# A nanobody against a helix-turn-helix DNA binding domain protein

The surface this nanobody covers on its target, a helix-turn-helix DNA binding domain protein, is largely helical and extends onto a C-terminal loop. It mixes exposed aromatic rings with charged and polar side chains.

Target sequence: MMNDILKEIMTELDKLWNAEIDKAESTCDAGTFEVSRNHSSRAHGIHLAEQIVRTAFFKRGYVVSDE

Starting nanobody: QVQLVESGGGLVQAGGSLRLSCAASGRTSNIFGTGWFRQAPGKEREIVGAIGSSDGKTYYADSVRGRVTISRDYAQNTVYLQMNSLKPEDTAVYYCAALAAEYDSGSGRRPIKVYWGQGTQVTVSS

Folding the sequences together gives this model.
């Protein structure tokens, strides 16, 4: 139940992170470096959110299944 | 990138006390929280309690609330579990765990992982 919720949240955050990284790469390849840096900053923010979620669940004994 | 070593386990009589230690080494600056888990034979591993690295706040499972205390020593990178009023039901292997980020130099991503110690046996006799 709570492990399923944690897994769902992390899956959705990973999807958002991958989308931002893909956009950072494509806009870097196209030479629009300011736009690329914006996407990299968003990806960093998503990693911070992952940290917050994982810590809250870990403190209550919930971990991702591969751990 | 983080290594954890538990110590302090052993045999103790019911009603007694025991202090477990979890010494962390390696990239300890990236630890977000440290927790104690236990697993009795034939049972699922369960949390005993945890402490957050940034806020120092503790969390305890209902089964041990009031009988255990988690504290830390920053100078030694060590987290302690003080257990009092021990019961035969507390008999288990106790594991220290740390939630930490690591740097994957191949991708630049910082995956978040749980690092486990090897465990220390606690046996409470009646």
């Amino acid at each position: 139940m709570m492990n399923d919720i944690l897994k769902e949240i992390m899956t959705e955050l990973d999807k958002l992170w991958n989308a931002e990284i893909d956009k950072a790469e494509s806009t870097c390849d196209a030479g629009t470096f300011e736009v690329s840096r914006n996407h990299s900053s968003r990806a960093h923010g998503i990693h911070l959110a992952e940290q917050i979620v994982r810590t809250a669940f870990f403190k209550r004994g919930y971990v991702v299944s591969d751990e | 990138q983080v290594q954890l070593v538990e110590s302090g386990g052993g045999l103790v009589q019911a009603g007694g006390s025991l202090r477990l230690s979890c010494a962390a080494s390696g990239r300890t600056s990236n630890i977000f929280g440290t927790g104690w888990f236990r697993q009795a034979p034939g049972k699922e591993r369960e949390i005993v309690g945890a402490i957050g690295s940034s806020d120092g706040k503790t969390y305890y499972a209902d089964s041990v609330r009031g009988r255990v205390t988690i504290s830390r020593d920053y100078a030694q990178n060590t987290v302690y579990l003080q257990m009092n009023s021990l019961k035969p039901e507390d008999t288990a292997v106790y594991y220290c765990a740390a939630l930490a980020a690591e740097y994957d130099s191949g991708s630049g991503r910082r995956p978040i992982k749980v690092y486990w110690g090897q465990g220390t046996q606690v046996t409470v006799s009646s």

None of these binders has been made or tested, so all structures and binding effects are predictions. Numbering is sequential along each chain and follows no antibody scheme.

Initially, binder Phe37, Ala97, Leu99 and Val114 gather around target Phe58, while binder Arg109 reaches target Asp14 and Trp17. Each design modifies the baseline, meaning the best design so far, and is compared with it.

## Design 1: threonine 34 to tyrosine, glycine 52 to threonine, alanine 97 to leucine, arginine 110 to glycine

The predicted outcome of these substitutions is a large loss of binding. In the baseline, Ala97 of CDR3 rests against target Phe58, while the other substituted residues only graze the target. The variant cannot be placed reliably, so crowding near Phe58 by the larger tyrosine and leucine is only a possible cause.

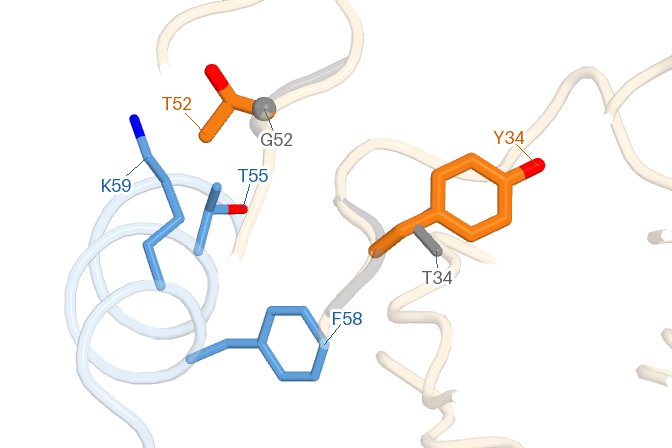
Glycine 52 to threonine and threonine 34 to tyrosine, overlaid on the baseline pose near target Thr55, Phe58 and Lys59, with old side chains gray, new ones orange and target residues blue. Throughout, dashed lines are the polar contacts of just the one model drawn; the discussion ignores those that don't recur across predictions.

## Design 2: glycine 33 to valine, tyrosine 59 to histidine

Introducing this pair increases predicted affinity. In CDR1, Val33 lies against target Thr55 and Phe58, where glycine offers almost nothing. In CDR2, His59 keeps tyrosine's contact with target Lys59, gives up the neighboring Arg60 and hydrogen-bonds to the Lys59 backbone.

Together, the gains apparently outweigh losses that include binder Asp55's salt bridge to target Lys59. Both substitutions enter the baseline.

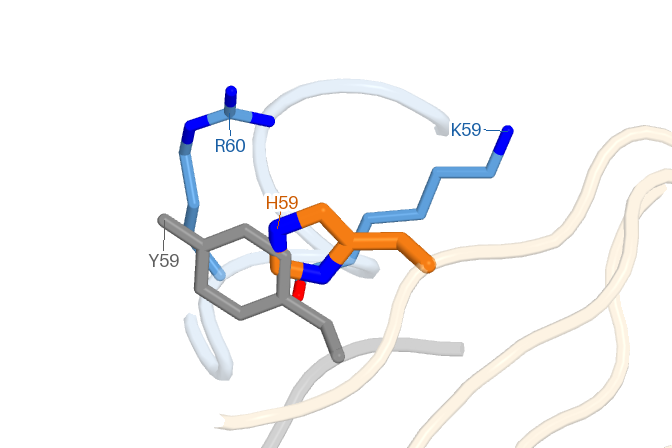
Tyrosine 59 to histidine beside target Lys59 and Arg60.

## Design 3: phenylalanine 32 to leucine, lysine 57 to glutamine, alanine 97 to isoleucine, leucine 99 to valine

The computed change in binding is a steep decrease. Baseline Phe32 meets target Gln51 and Arg54, Lys57 bonds through its backbone to target Lys59, and Ala97 and Leu99 touch target Phe58. No dependable complex emerges, hinting that hydrophobic side chains are not freely interchangeable here.

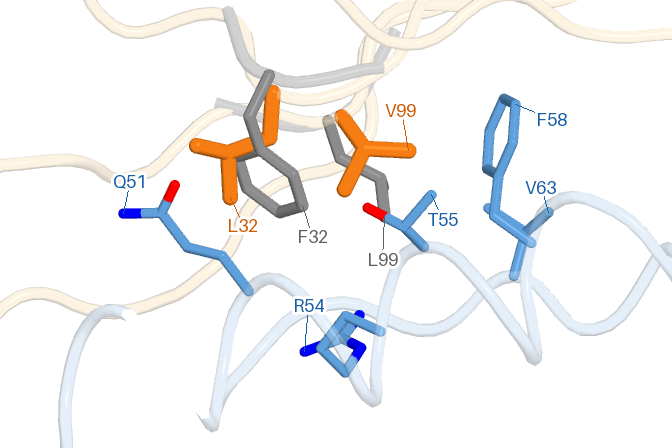
Phenylalanine 32 to leucine and leucine 99 to valine, overlaid on the baseline pose near target Gln51, Arg54 and Phe58.

## Design 4: leucine 99 to glutamate, glycine 108 to tyrosine, arginine 110 to threonine, valine 114 to tyrosine

Should these CDR3 substitutions be made, recognition is expected to deteriorate sharply. Glu99 keeps leucine's partners and hydrogen-bonds to target Thr55, Tyr108 reaches target Ile21, and Tyr114 spreads onto target Arg54 and Phe58. However, binder Phe32, Ala50 and His59 lose contacts, and Thr110 only skims target His47. Holding a carboxylate against an aromatic ring may cost more than the new contacts repay.

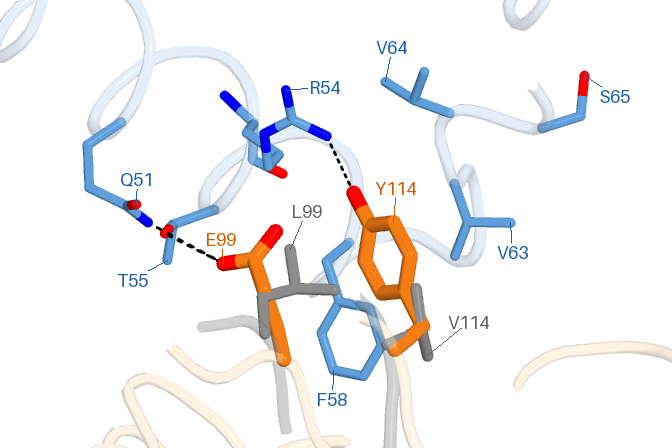
Valine 114 to tyrosine and leucine 99 to glutamate near target Arg54, Thr55, Phe58 and Val63.

## Design 5: leucine 99 to valine, serine 107 to aspartate

Introduce this pair and you get a large decline in predicted binding. Baseline Leu99 spans target Arg54 and Phe58, while Ser107 brushes target Trp17. The variant's placement is uncertain, but valine may be too short, or aspartate unwelcome beside the tryptophan.

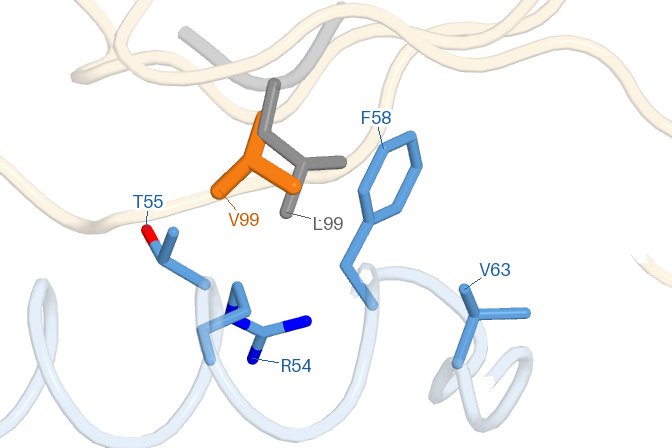
Leucine 99 to valine near target Arg54, Thr55 and Phe58.

## Design 6: threonine 34 to tyrosine, leucine 99 to tryptophan, serine 107 to isoleucine, arginine 109 to asparagine

Consider these substitutions together. They badly hurt modelled binding, and no trustworthy pose results. Tyrosine and tryptophan may overfill the space around target Phe58. Asparagine also cannot reproduce Arg109's salt bridges to target Asp14 and Glu50, though this design cannot tell us whether that matters.

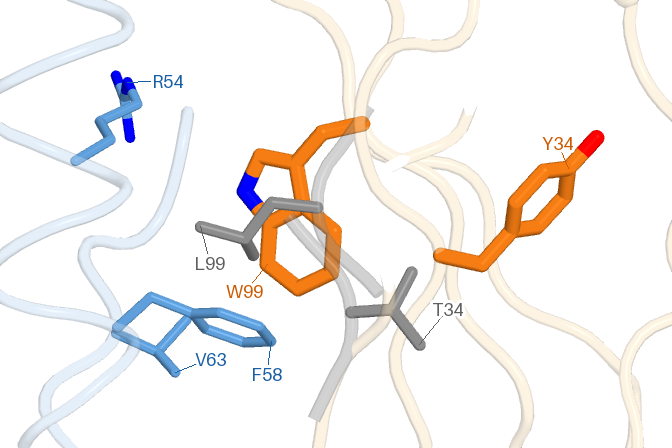
Leucine 99 to tryptophan and threonine 34 to tyrosine near target Arg54, Phe58 and Val63.

## Design 7: threonine 34 to isoleucine, histidine 59 to alanine

The predicted outcome for target engagement is a heavy loss. Alanine removes the ring that baseline His59 sets against target Lys59, and isoleucine adds bulk near target Phe58. Either could be responsible, and there is no reliable complex to inspect.

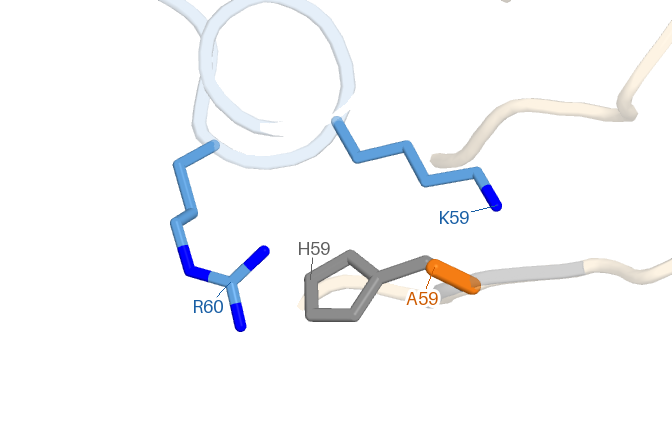
Histidine 59 to alanine, overlaid on the baseline pose beside target Lys59 and Arg60.

## Design 8: asparagine 30 to serine, alanine 101 to threonine, arginine 110 to proline, proline 111 to leucine

Introducing this set raises computed affinity. Where Ala101 simply touches target Gln51, threonine brings a hydroxyl and hydrogen-bonds to target His47 and Gln51. Pro110 keeps arginine's contact with target His47 and adds target Trp17, consistent with proline's liking for aromatic faces.

Leu111 settles against target Asp66, which proline scarcely reaches. Binder position 30, in CDR1, makes no lasting contact with either side chain. The whole set is carried forward.

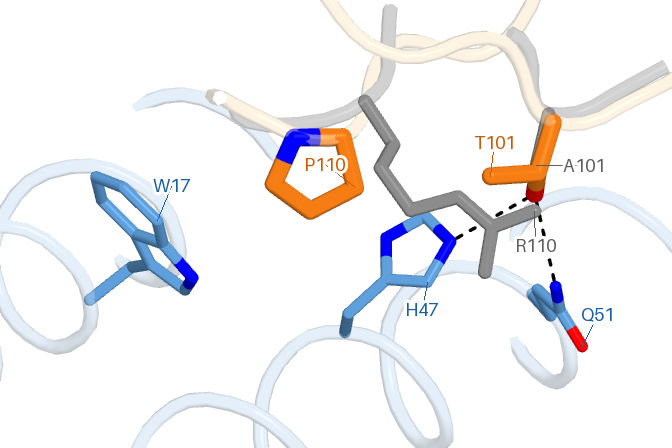
Alanine 101 to threonine and arginine 110 to proline near target Trp17, His47 and Gln51.

## Design 9: phenylalanine 32 to valine, threonine 101 to glutamate, arginine 109 to lysine, isoleucine 112 to threonine

The predicted change in binding is a large decrease. Baseline Ile112 touches target His47, Glu50, Gln51 and Arg54 and bonds through its backbone to target Asp66. Of these partners, threonine retains only Arg54.

Val32 hardly reaches the helix, Glu101 loses the hydrogen bond to target His47, and Lys109 loses the bridge to target Glu50. Thinner hydrophobic coverage of the helix probably contributes.

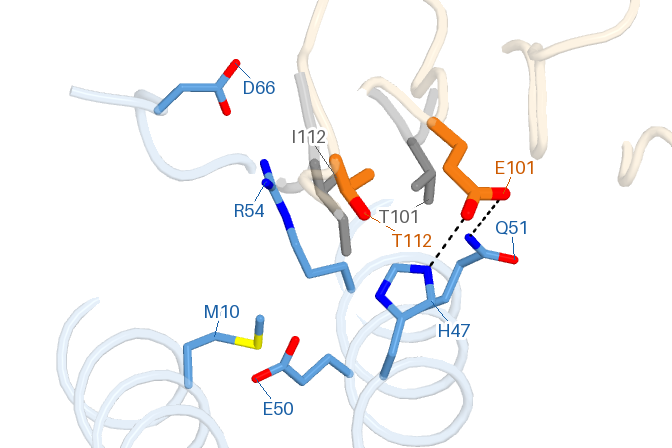
Isoleucine 112 to threonine and threonine 101 to glutamate near target His47, Gln51, Arg54 and Asp66.

## Design 10: leucine 111 to proline

Should this reversion be made, predicted recognition deteriorates. Proline still touches target Asp66, and binder Arg109 and Lys113 even gain polar contacts there. However, binder Ile112 leaves target His47, and framework Ile47 leaves target Arg60. Consecutive prolines may restrict CDR3 unfavorably, so leucine stays.

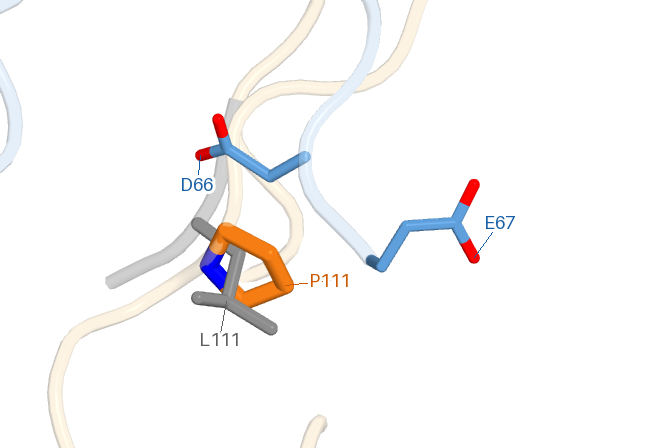
Leucine 111 to proline beside target Asp66 and Glu67.

## Design 11: phenylalanine 32 to asparagine, valine 33 to glycine, arginine 109 to proline, leucine 111 to valine

Make these substitutions and you get much weaker modelled binding. Asn32 trades aromatic packing for a hydrogen bond to target Gln51, and Gly33 gives up most contact with target Thr55 and Phe58. Pro109 keeps only target Trp17, while Val111 lets go of target Asp66. Lost packing across both loops is a plausible cause.

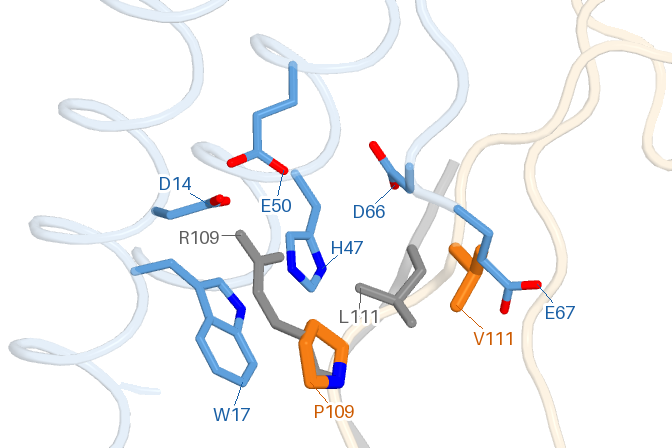
Arginine 109 to proline and leucine 111 to valine near target Asp14, Trp17, Glu50 and Asp66.

## Design 12: valine 33 to alanine, histidine 59 to tyrosine, proline 110 to arginine, lysine 113 to tyrosine

Take this group next. It greatly harms predicted binding and leaves the pose unresolved. It shortens the side chain facing target Thr55 and Phe58, reverses earlier substitutions beside target Lys59 and Trp17, and puts a ring near target Asp66. We cannot separate these effects.

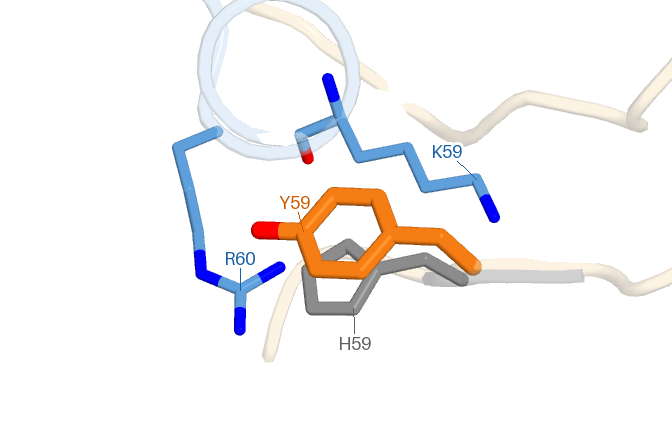
Histidine 59 to tyrosine, overlaid on the baseline pose beside target Lys59 and Arg60.

## Design 13: arginine 109 to glutamine

The computed outcome is essentially no change in binding. Glutamine loses the salt bridges to target Asp14 and Glu50 but stays against target Trp17. The bridges therefore seem to add little, perhaps because pairing charges means stripping water from them. The baseline keeps arginine.

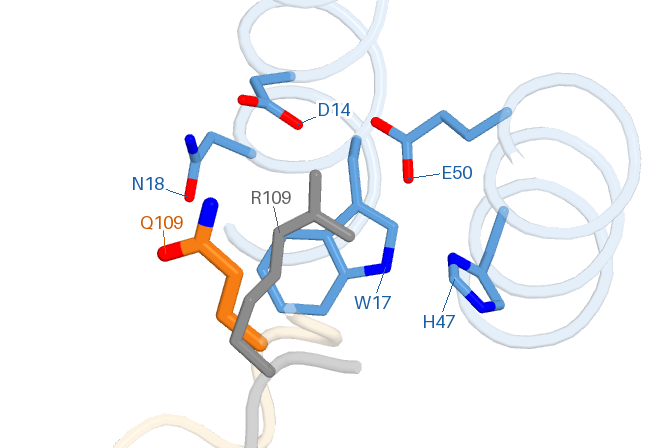
Arginine 109 to glutamine near target Asp14, Trp17 and Glu50.

## Design 14: valine 33 to leucine

Introducing leucine here increases predicted affinity. Like valine, it contacts target Thr55 and Phe58, but its longer side chain may fill the space better. Elsewhere, binder Ile47 shifts from target Arg60 to Phe58, Lys113 bonds to the backbone of target Asp66, and Val114 gains target Val64. Leu33 joins the baseline.

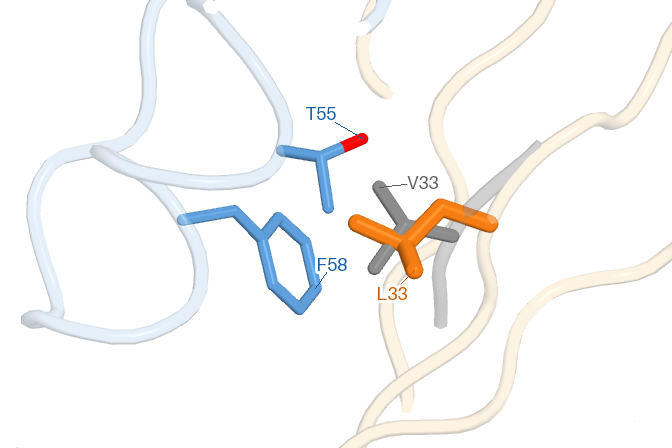
Valine 33 to leucine beside target Thr55 and Phe58.

## Design 15: glycine 35 to leucine, leucine 99 to phenylalanine, arginine 109 to glutamine, leucine 111 to histidine

The expected change in binding is a severe decrease, with no credible pose. Since Gln109 alone is tolerated in the previous baseline, suspicion falls on the others. Leu35 and Phe99 may crowd target Phe58, and His111 replaces the leucine resting on target Asp66.

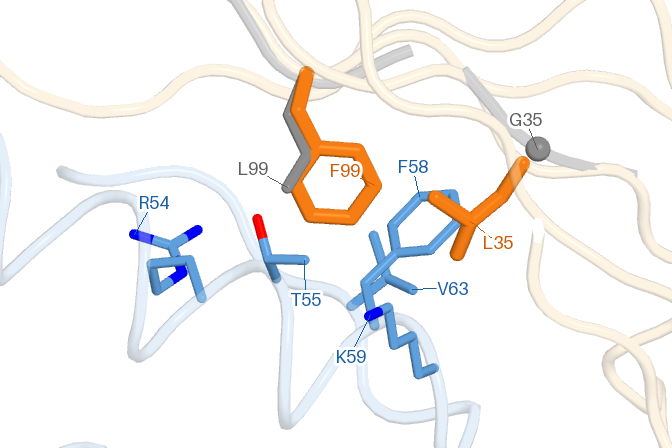
Leucine 99 to phenylalanine and glycine 35 to leucine, overlaid on the baseline pose near target Arg54, Phe58 and Val63.

## Design 16: alanine 50 to threonine, leucine 99 to isoleucine

Should this pair be introduced, predicted recognition worsens greatly. Ile99 loses target Phe58 and only grazes target Arg54. In CDR2, Thr50 keeps target Phe58 and adds target Lys59, but binder His59 loses its hydrogen bond. Both new side chains branch close to the backbone, which may spoil the fit.

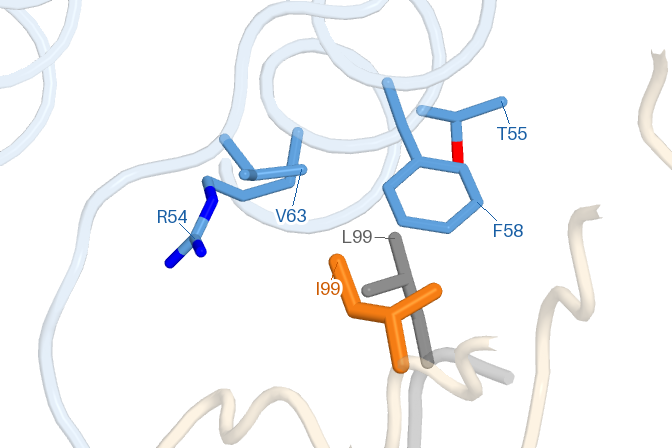
Leucine 99 to isoleucine near target Arg54, Thr55 and Phe58.

## What this target wants from a binder

Design 14 is the best overall, with far better predicted binding than the start. It carries the new residues Ser30, Leu33, His59, Thr101, Pro110 and Leu111, and its interface is modelled with confidence.

Final sequence: QVQLVESGGGLVQAGGSLRLSCAASGRTSSIFLTGWFRQAPGKEREIVGAIGSSDGKTHYADSVRGRVTISRDYAQNTVYLQMNSLKPEDTAVYYCAALATEYDSGSGRPLIKVYWGQGTQVTVSS

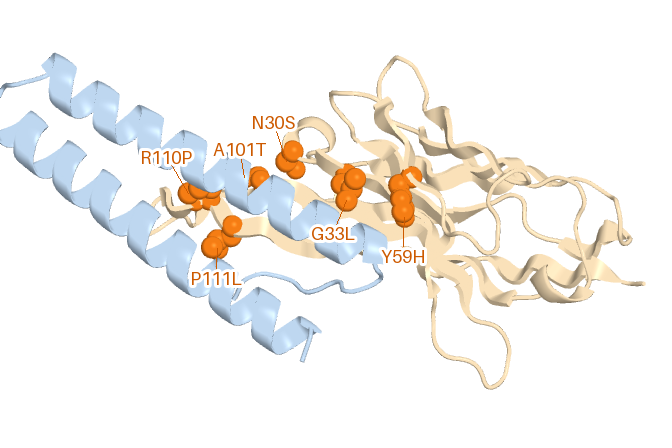
The final complex, with the target pale blue, the binder pale orange and side chains that differ from the start as orange spheres.

The predictions favor a closely fitted hydrophobic cradle for target Phe58, built from binder Leu33, Phe37, Ile47, Ala50, Ala97 and Leu99. Along the same helix, they favor nonpolar bulk at binder Phe32 and Ile112, with compact hydrogen-bonding side chains at His59 and Thr101. Binder Pro110 suits target Trp17 and His47, while binder Leu111 through Val114 hold the target's terminal loop through packing and backbone hydrogen bonds. Single substitutions support the leucines at binder positions 33 and 111 and suggest that charge at 109 is optional. The other preferences rest on grouped substitutions or modelled contacts.

The predictions argue against enlarging binder positions 34, 35, 50 and 97, shrinking 32 or 112, or replacing Leu99. Every such design fares far worse, although each carries other substitutions too. Around target Phe58, side-chain shape appears to matter more than added bulk or extra polar contacts.